Fitting a nanobody to a DUF4440 domain protein

How does a binder cover a largely nonpolar surface while satisfying the acidic side chains and exposed backbone around it? That is the problem posed by this site on an Actinomycetes DUF4440 domain-containing protein. Every structure and binding effect described here is computed rather than measured.

Target sequence: MTFTPSDEDITSVLDWFARWDALCAERDLEALADMAMFPVNAVTDGSAESWDRERFLRDFGAALGDGGLELRSTRSPLFLSADLVFVVTDAEFGSGAEAGSMRYGDLLVRKDGRWLYQTMAQGGW

Starting nanobody: QVQLVESGGGLVQAGGTLKLSCAASGSTSSFYLMAWYRQAPGKQRELVASINNDGTTYYADSVKGRFTISKDNAENTLYLRMNSLKPEDTAVYYCKAVGWESFILIDYWGQGTQVTVSS

Modelled complex:
Amino acid sequence: MTFTPSDEDITSVLDWFARWDALCAERDLEALADMAMFPVNAVTDGSAESWDRERFLRDFGAALGDGGLELRSTRSPLFLSADLVFVVTDAEFGSGAEAGSMRYGDLLVRKDGRWLYQTMAQGGW
Amino acid sequence: QVQLVESGGGLVQAGGTLKLSCAASGSTSSFYLMAWYRQAPGKQRELVASINNDGTTYYADSVKGRFTISKDNAENTLYLRMNSLKPEDTAVYYCKAVGWESFILIDYWGQGTQVTVSS
């Protein structure tokens, strides 16, 4: 049977990303780590890695401290089941001659009523 | 961490040609935008040319028709071919790349290469 998400299911996923984005702006690394299911997978073109919590706090924290670029994002949840969602993000950065766009994906798992970040899929060109 | 290293600068006579290279190294697999900037003594850093991941290019009006930006995705290297060089092109040229760093999109900058155009 194909799962059909309710409006509440969809809203819960979008609210999760709003919270994630806010915590990134505040640089609250412990709160961000609490939103993930470890090991977290980082998947890109021809590469896959699994990160434990310690590596996430160190390496994600270092990147976040350097000041990330602001993205204007549109998120499209694609539920695979009630507790498993793949979210496609279409994003834009910059303006004019320095503008660009990308598409990437994230896999979230719902456990004990909470969505947790499990896989980051960020491809290149 | 990604490192950008520019090369190919130097002293050239007006009317001459130079080709700058920017080699990217490190663990990142993608760049969504790469660009050349320049900064002349006493001036602000300015965009010279850019190329995004769909191949769209931009050129500053001062360099249109003389400069060509290109990239080699297999070698992860950005180029700037500069023809018909003028003394006002004298500057430090910087490479910029926009890419992922540990799940965060950031700007990477090189240290720069000097271009000096004599009359």
């Amino acid at each position: 049977m194909t799962f059909t998400p309710s409006d509440e299911d969809i809203t819960s996923v979008l609210d999760w990303f709003a919270r994630w984005d806010a915590l990134c702006a505040e640089r609250d690394l412990e709160a961000l780590a609490d939103m993930a299911m470890f090991p977290v997978n980082a998947v890109t073109d021809g590469s896959a890695e699994s990160w434990d919590r310690e590596r996430f706090l160190r390496d994600f924290g270092a990147a976040l401290g350097d000041g990330g670029l602001e993205l204007r994002s549109t998120r499209s949840p694609l539920f695979l089941s009630a507790d498993l969602v793949f979210v496609v993000t279409d994003a834009e950065f910059g303006s004019g001659a320095e503008a660009g766009s990308m598409r990437y994906g994230d896999l979230l798992v719902r456990k004990d009523g909470r969505w947790l970040y499990q896989t980051m899929a960020q491809g290149g060109w | 961490q990604v490192q950008l290293v520019e090369s190919g600068g130097g002293l050239v006579q007006a009317g001459g040609t130079l080709k700058l290279s920017c080699a990217a190294s490190g663990s990142t697999s993608s760049f969504y935008l790469m660009a050349w900037y320049r900064q002349a003594p006493g001036k602000q850093r300015e965009l010279v040319a850019s190329i995004n991941n769909d191949g769209t290019t931009y050129y500053a009006d001062s360099v249109k028709g003389r400069f060509t930006i290109s990239k080699d995705n297999a070698e992860n290297t950005l180029y700037l071919r500069m023809n018909s060089l003028k003394p006002e092109d004298t500057a430090v040229y910087y490479c910029k790349a926009v890419g992922w760093e540990s799940f965060i999109l950031i700007d990477y900058w090189g240290q720069g290469t000097q271009v000096t155009v004599s009359s």

Numbering runs sequentially along each chain, not by an antibody scheme. At the start, the binder's CDR3 loop lies against target Trp51, Phe60, Leu69 and Met120, its CDR1 meets target Phe93, and its CDR2 meets target Ala97. Each variant mutates the template, meaning the best binder so far.

1. When isoleucine is introduced in place of Glu101, predicted binding is greatly weakened. The glutamate rests against target Ala63, but the variant has no reliable pose, so its contacts cannot explain the loss. This position may prefer a polar side chain. The template stands.

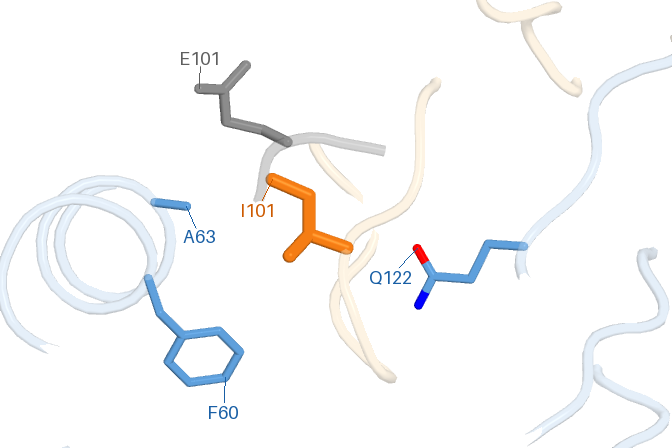
Isoleucine in place of Glu101, overlaid on the earlier pose near target Phe60, Ala63 and Gln122 (old side chain gray, new orange, target blue). Only one of the repeated predictions is pictured each time, with dashes for its possible hydrogen bonds; the text counts only contacts that most of the models share.

2. Assuming the binder acquires phenylalanine in place of Tyr32, the complex is predicted to be more stable. The ring still meets target Phe93 and Met102, although the hydrogen bond to the target's Gly123 backbone disappears. Perhaps that bond does not repay the cost of stripping water from the hydroxyl. This variant becomes the template.

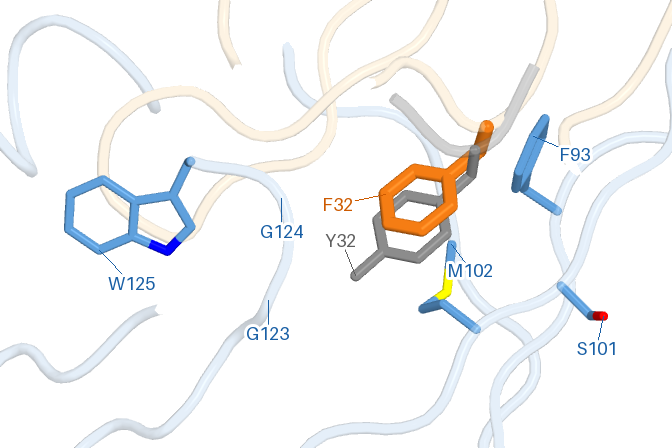
Phenylalanine in place of Tyr32, with target Phe93, Met102 and Gly123.

3. If leucine is introduced in place of Ile104 and isoleucine in place of Leu105, binding is expected to weaken. Position 104 keeps its helix contacts. Position 105 trades target Phe93 for Leu71, and binder Val98 loses target Leu69. Composition is unchanged, so side-chain branching probably matters. Neither mutation is kept.

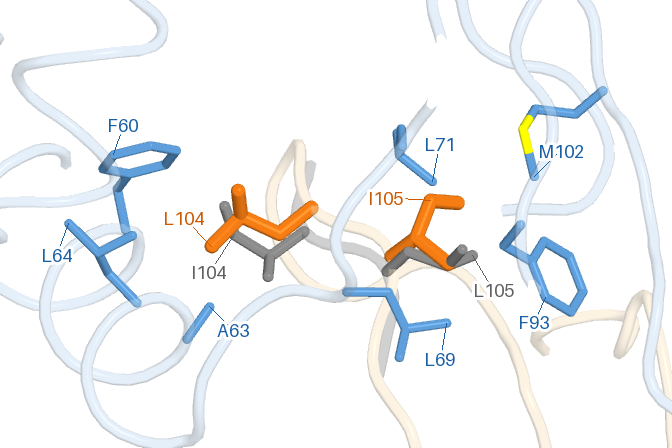
Leucine at 104 and isoleucine at 105, with target Phe60, Leu69, Leu71 and Phe93.

4. Introduced together, arginine in place of Thr28 and valine in place of Ser29 leave predicted affinity about the same. Position 28, previously free, hydrogen-bonds to the target's Trp125 backbone, while position 29 loses a glancing contact with target Asp45. A new hydrogen bond need not bring a net gain. The template stays.

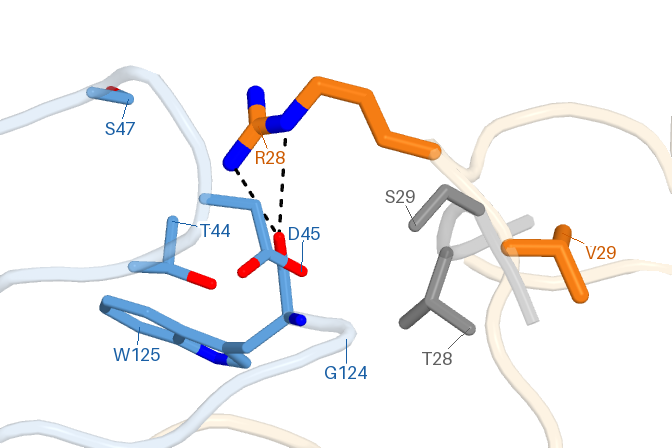
Arginine at 28 and valine at 29, with target Asp45 and Trp125.

5. For valine in place of Thr28, methionine in place of Leu33 and phenylalanine in place of Trp100, the affinity prediction is a decline. Position 28 remains free, and Phe100 adds target Trp125. However, Met33 loses target Phe93, and binder Ser50 loses its hydrogen bond to the target's Ala97 backbone. Either loss could contribute, and the variant is dropped.

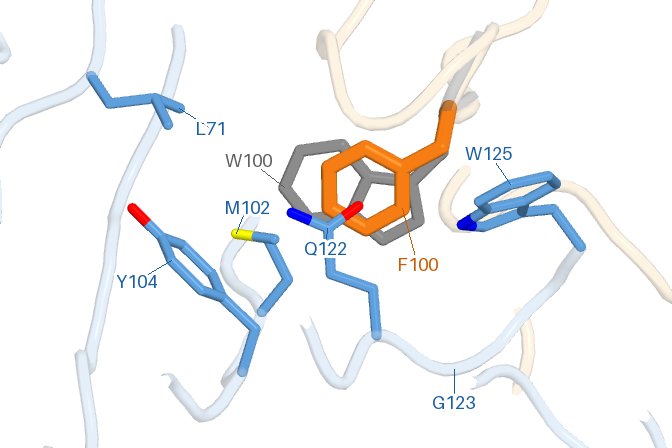
Phenylalanine in place of Trp100, with target Met102, Tyr104, Gln122 and Trp125.

6. Now, with phenylalanine in place of Val98, modelled binding gets much worse. Both side chains touch target Leu69 and Phe93, but binder Leu33 now loses that same Phe93. The larger ring probably crowds its neighbour, although binder Ile106 gains contact with target Asp66. Valine stays.

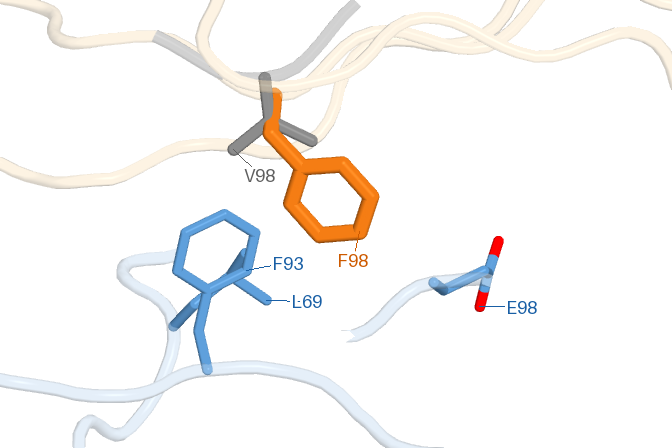
Phenylalanine in place of Val98, with target Leu69, Phe93 and Glu98.

7. When the template receives arginine in place of Ser30 and proline in place of Ser102, predicted binding is improved. Both serines only graze the target. Arg30 forms a salt bridge with target Asp45 and a backbone hydrogen bond with target Gly124, while Pro102 nestles against target Trp51 and Trp125. Charge pairing and a stiffer loop may both help. The pair is carried forward.

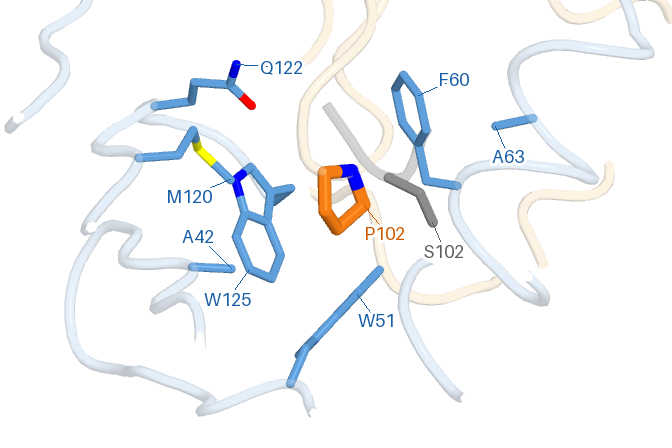
Proline in place of Ser102, with target Trp51, Phe60 and Trp125.

8. Assuming glycine in place of Leu105, the modelled complex is less stable. The backbone hydrogen bond to target Leu69 survives, but packing against target Leu69, Phe93 and Met102 vanishes. Glycine presumably leaves a gap and loosens the loop, so leucine remains.

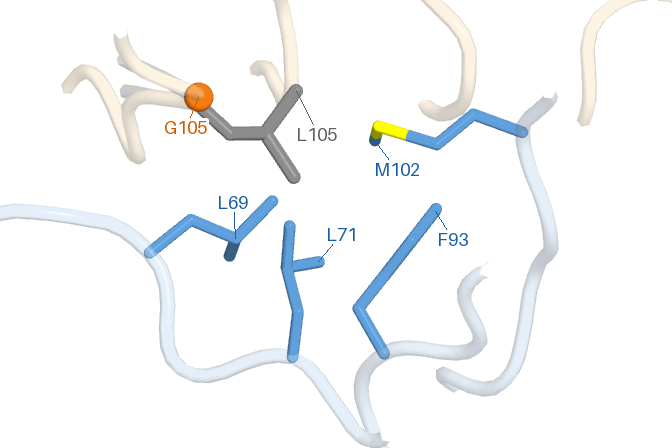
Glycine in place of Leu105, with target Leu69, Phe93 and Met102.

9. If threonine goes in place of Val98 and valine in place of Phe103, binding is predicted to weaken. Thr98 loses target Leu69. Phe103 fills a target pocket including Val40, Trp51, Phe56, Phe60, Tyr117 and Met120, whereas valine reaches only target Phe60, Met120 and Gln122. Underfilling is plausible, though binder Arg30 also loses its salt bridge. The template is unchanged.

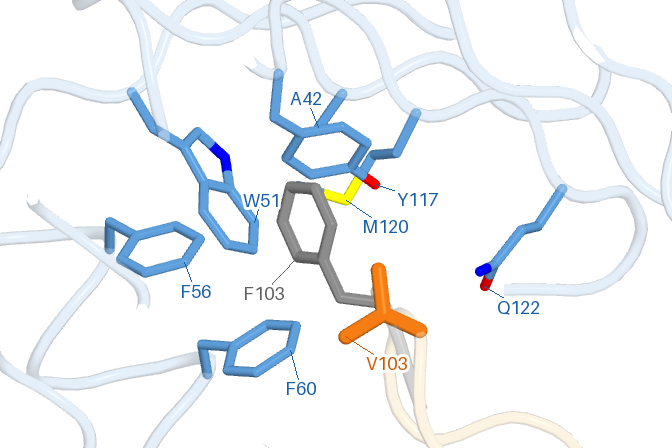
Valine in place of Phe103, with target Trp51, Phe56, Phe60 and Met120.

10. Introduced together, tyrosine in place of Leu105 and lysine in place of Asp107 give a lower predicted affinity. Tyrosine leaves target Phe93 for Tyr104 and Gln122, and lysine only brushes target Leu69, where aspartate rests. Binder Arg30 also disengages from target Asp45 and Gly124, suggesting a wider disturbance. Both mutations are discarded.

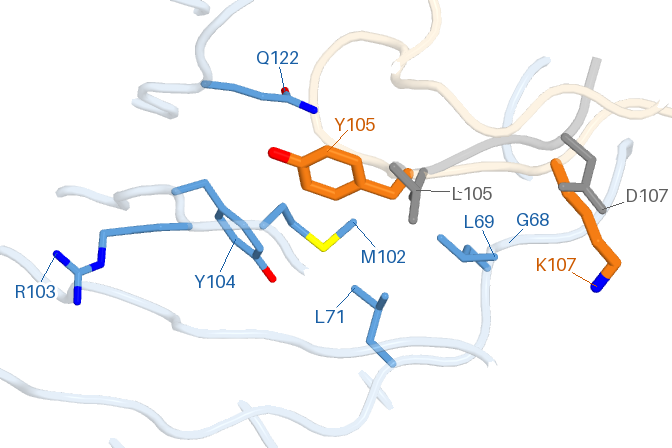
Tyrosine at 105 and lysine at 107, with target Leu69, Met102 and Tyr104.

11. For isoleucine in place of Phe32 and methionine in place of both Phe103 and Leu105, computed affinity declines steeply. The original residues cover the pocket and target Phe93 and Met102. The variant cannot be placed with confidence, so the cause is unresolved, and the template holds.

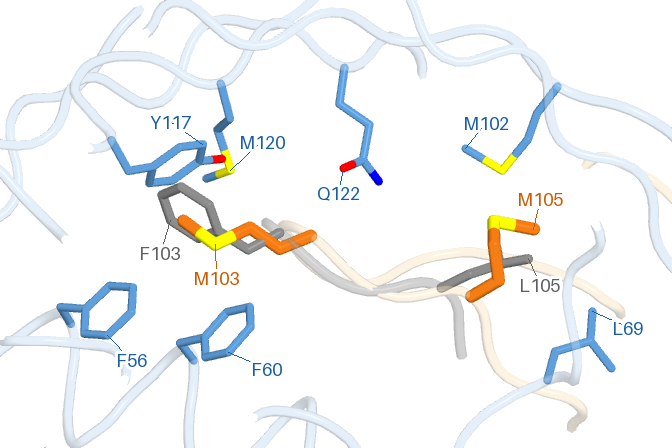
Methionines at 103 and 105, with target Phe60, Leu69, Met102 and Met120.

12. Now, with arginine in place of Lys96, lysine in place of Glu101 and glutamate in place of Asp107, predicted binding gets better. Contacts hardly change and do not explain why: 101 still meets target Ala63, 107 meets target Leu69, and 96 remains marginal. A more positive loop may suit this acidic target. All three mutations enter the template.

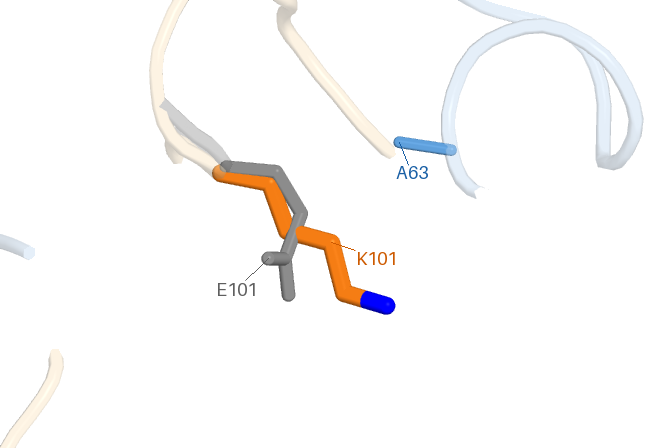
Lysine in place of Glu101, with target Ala63.

13. When the template takes tyrosine in place of Ser50, arginine in place of Tyr58 and phenylalanine in place of Trp100, modelled binding is sharply weakened. At target Ala97, position 50 loses its hydrogen bond and position 58 most of its contact. Phe100 gives up target Met102 and Tyr104. The damage may be shared, and none is retained.

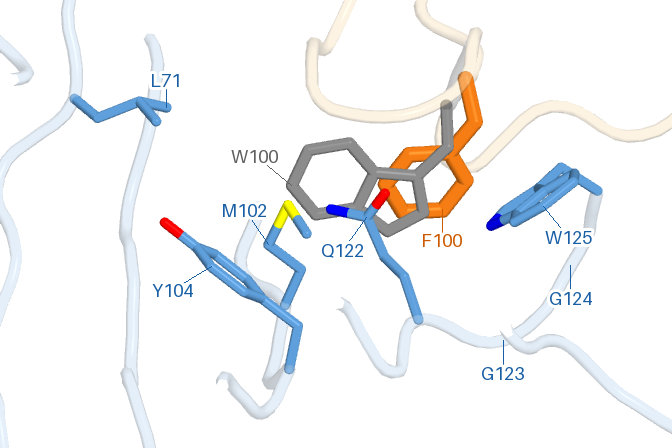
Phenylalanine in place of Trp100, with target Met102, Tyr104, Gln122 and Trp125.

14. Assuming serine in place of Thr28, the complex is expected to be about as stable as before. Neither residue makes lasting contact with the target, so the lost methyl group probably matters little. Threonine stays.

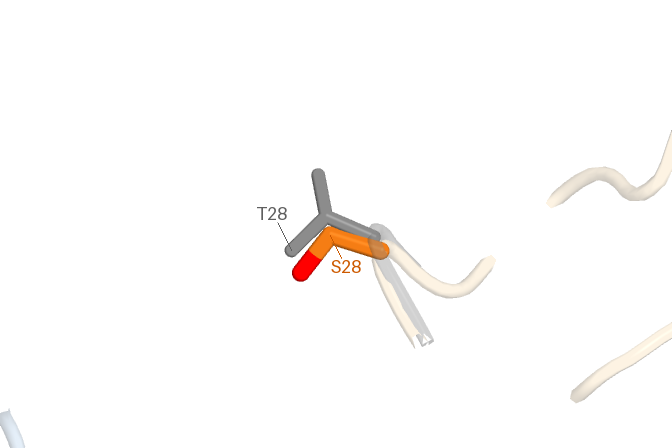
Serine in place of Thr28, with no target residue near enough to draw.

15. If the binder takes glutamine in place of Lys101, methionine in place of Pro102 and tryptophan in place of Phe103, predicted binding weakens. Positions 101 and 102 keep their partners. Tryptophan hydrogen-bonds to target Tyr117 but loses target Val40, Ala42 and the bond to Gln122. Its bulk may fit poorly, though losing charge or rigidity could also matter. The template stands.

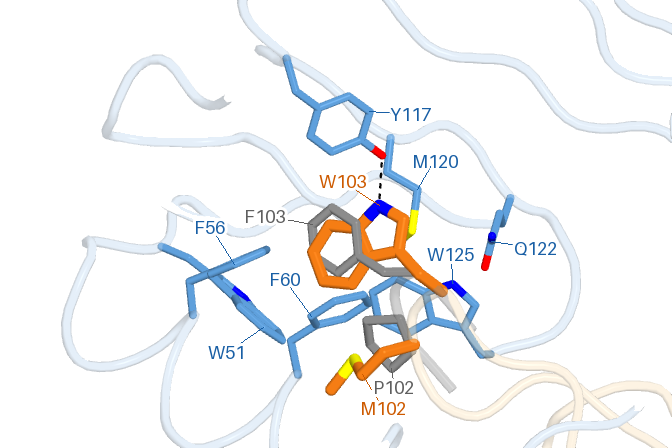
Methionine at 102 and tryptophan at 103, with target Trp51, Tyr117 and Trp125.

16. Introduced alone, isoleucine in place of Glu107 compromises predicted affinity. Both touch target Leu69, while binder Tyr37 and Leu47 lose packing against target Glu98. The local contact offers no explanation, but added hydrophobicity evidently brings no benefit here. Glutamate is retained.

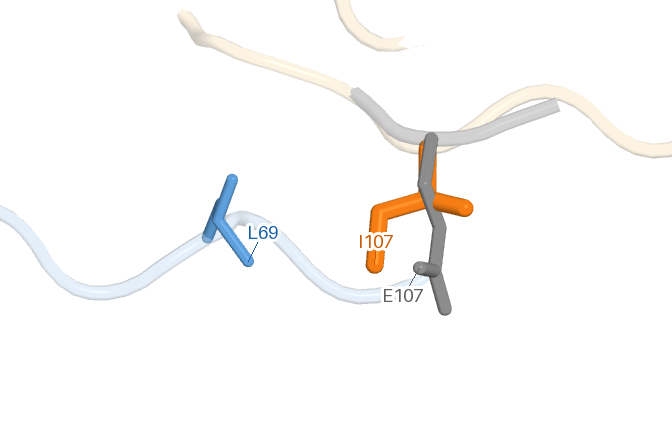
Isoleucine in place of Glu107, with target Leu69.

17. For phenylalanine in place of Leu33, isoleucine in place of Tyr58 and leucine in place of Phe103, the affinity prediction is a large decline. Positions 33 and 58 keep their partners, but Leu103 loses target Val40, Ala42, Trp51 and Phe56. An underfilled pocket is a likely contributor, although this variant does not isolate it. It is set aside.

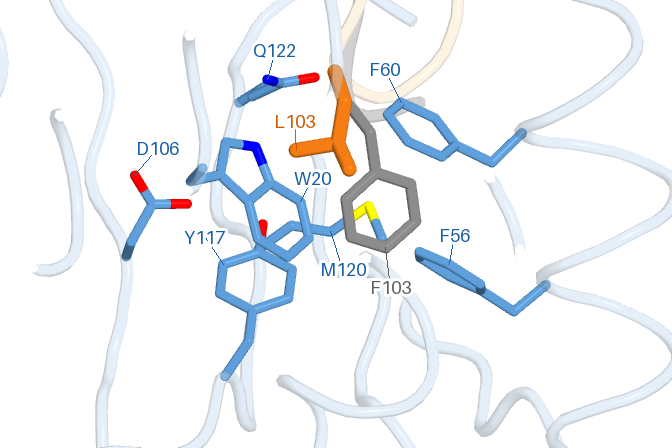
Leucine in place of Phe103, with target Phe56, Phe60, Tyr117 and Met120.

18. Now, with tryptophan in place of Ser50, leucine in place of Tyr58 and threonine in place of Phe103, computed binding gets far worse. The original residues engage target Ala97 and the pocket, but no dependable pose emerges to show what replaces those contacts. The template is kept.

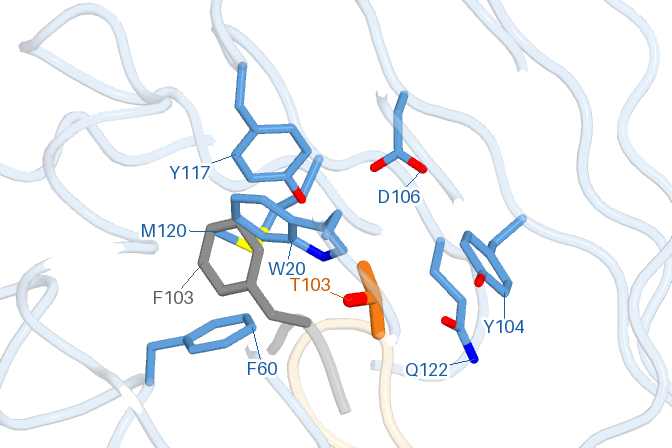
Threonine in place of Phe103, with target Phe60, Tyr117 and Met120.

The best design is variant 12, predicted to bind far better than the starting nanobody, with a confidently modelled interface. It carries Arg30, Phe32, Arg96, Lys101, Pro102 and Glu107.

Final sequence: QVQLVESGGGLVQAGGTLKLSCAASGSTSRFFLMAWYRQAPGKQRELVASINNDGTTYYADSVKGRFTISKDNAENTLYLRMNSLKPEDTAVYYCRAVGWKPFILIEYWGQGTQVTVSS

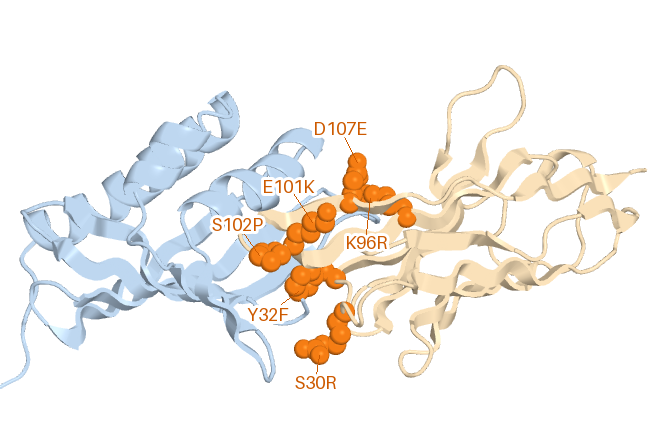
The final complex, target pale blue and binder pale orange, with side chains that differ from the start as orange spheres.

The predictions favor a closely fitted nonpolar core. Binder Phe103 fills the aromatic-rich pocket, Ile104 lies along the target helix, and Trp100 and Pro102 cover the area around target Trp125. Binder Phe32, Leu33, a compact Val98 and Leu105 surround target Phe93. Around this core, the favored binder pairs Arg30 with target Asp45, sets Ser50 and Tyr58 against target Ala97, and has a basic residue at 101 and an acidic one at 107. Position 28 appears tolerant.

The predictions argue against a bulky ring at binder position 98, glycine at 105, and isoleucine at 101 or 107. They also disfavor every variant that replaces Phe103 or Trp100, though those mutations always come with others. Match the shape of the nonpolar surface, and keep the rim polar.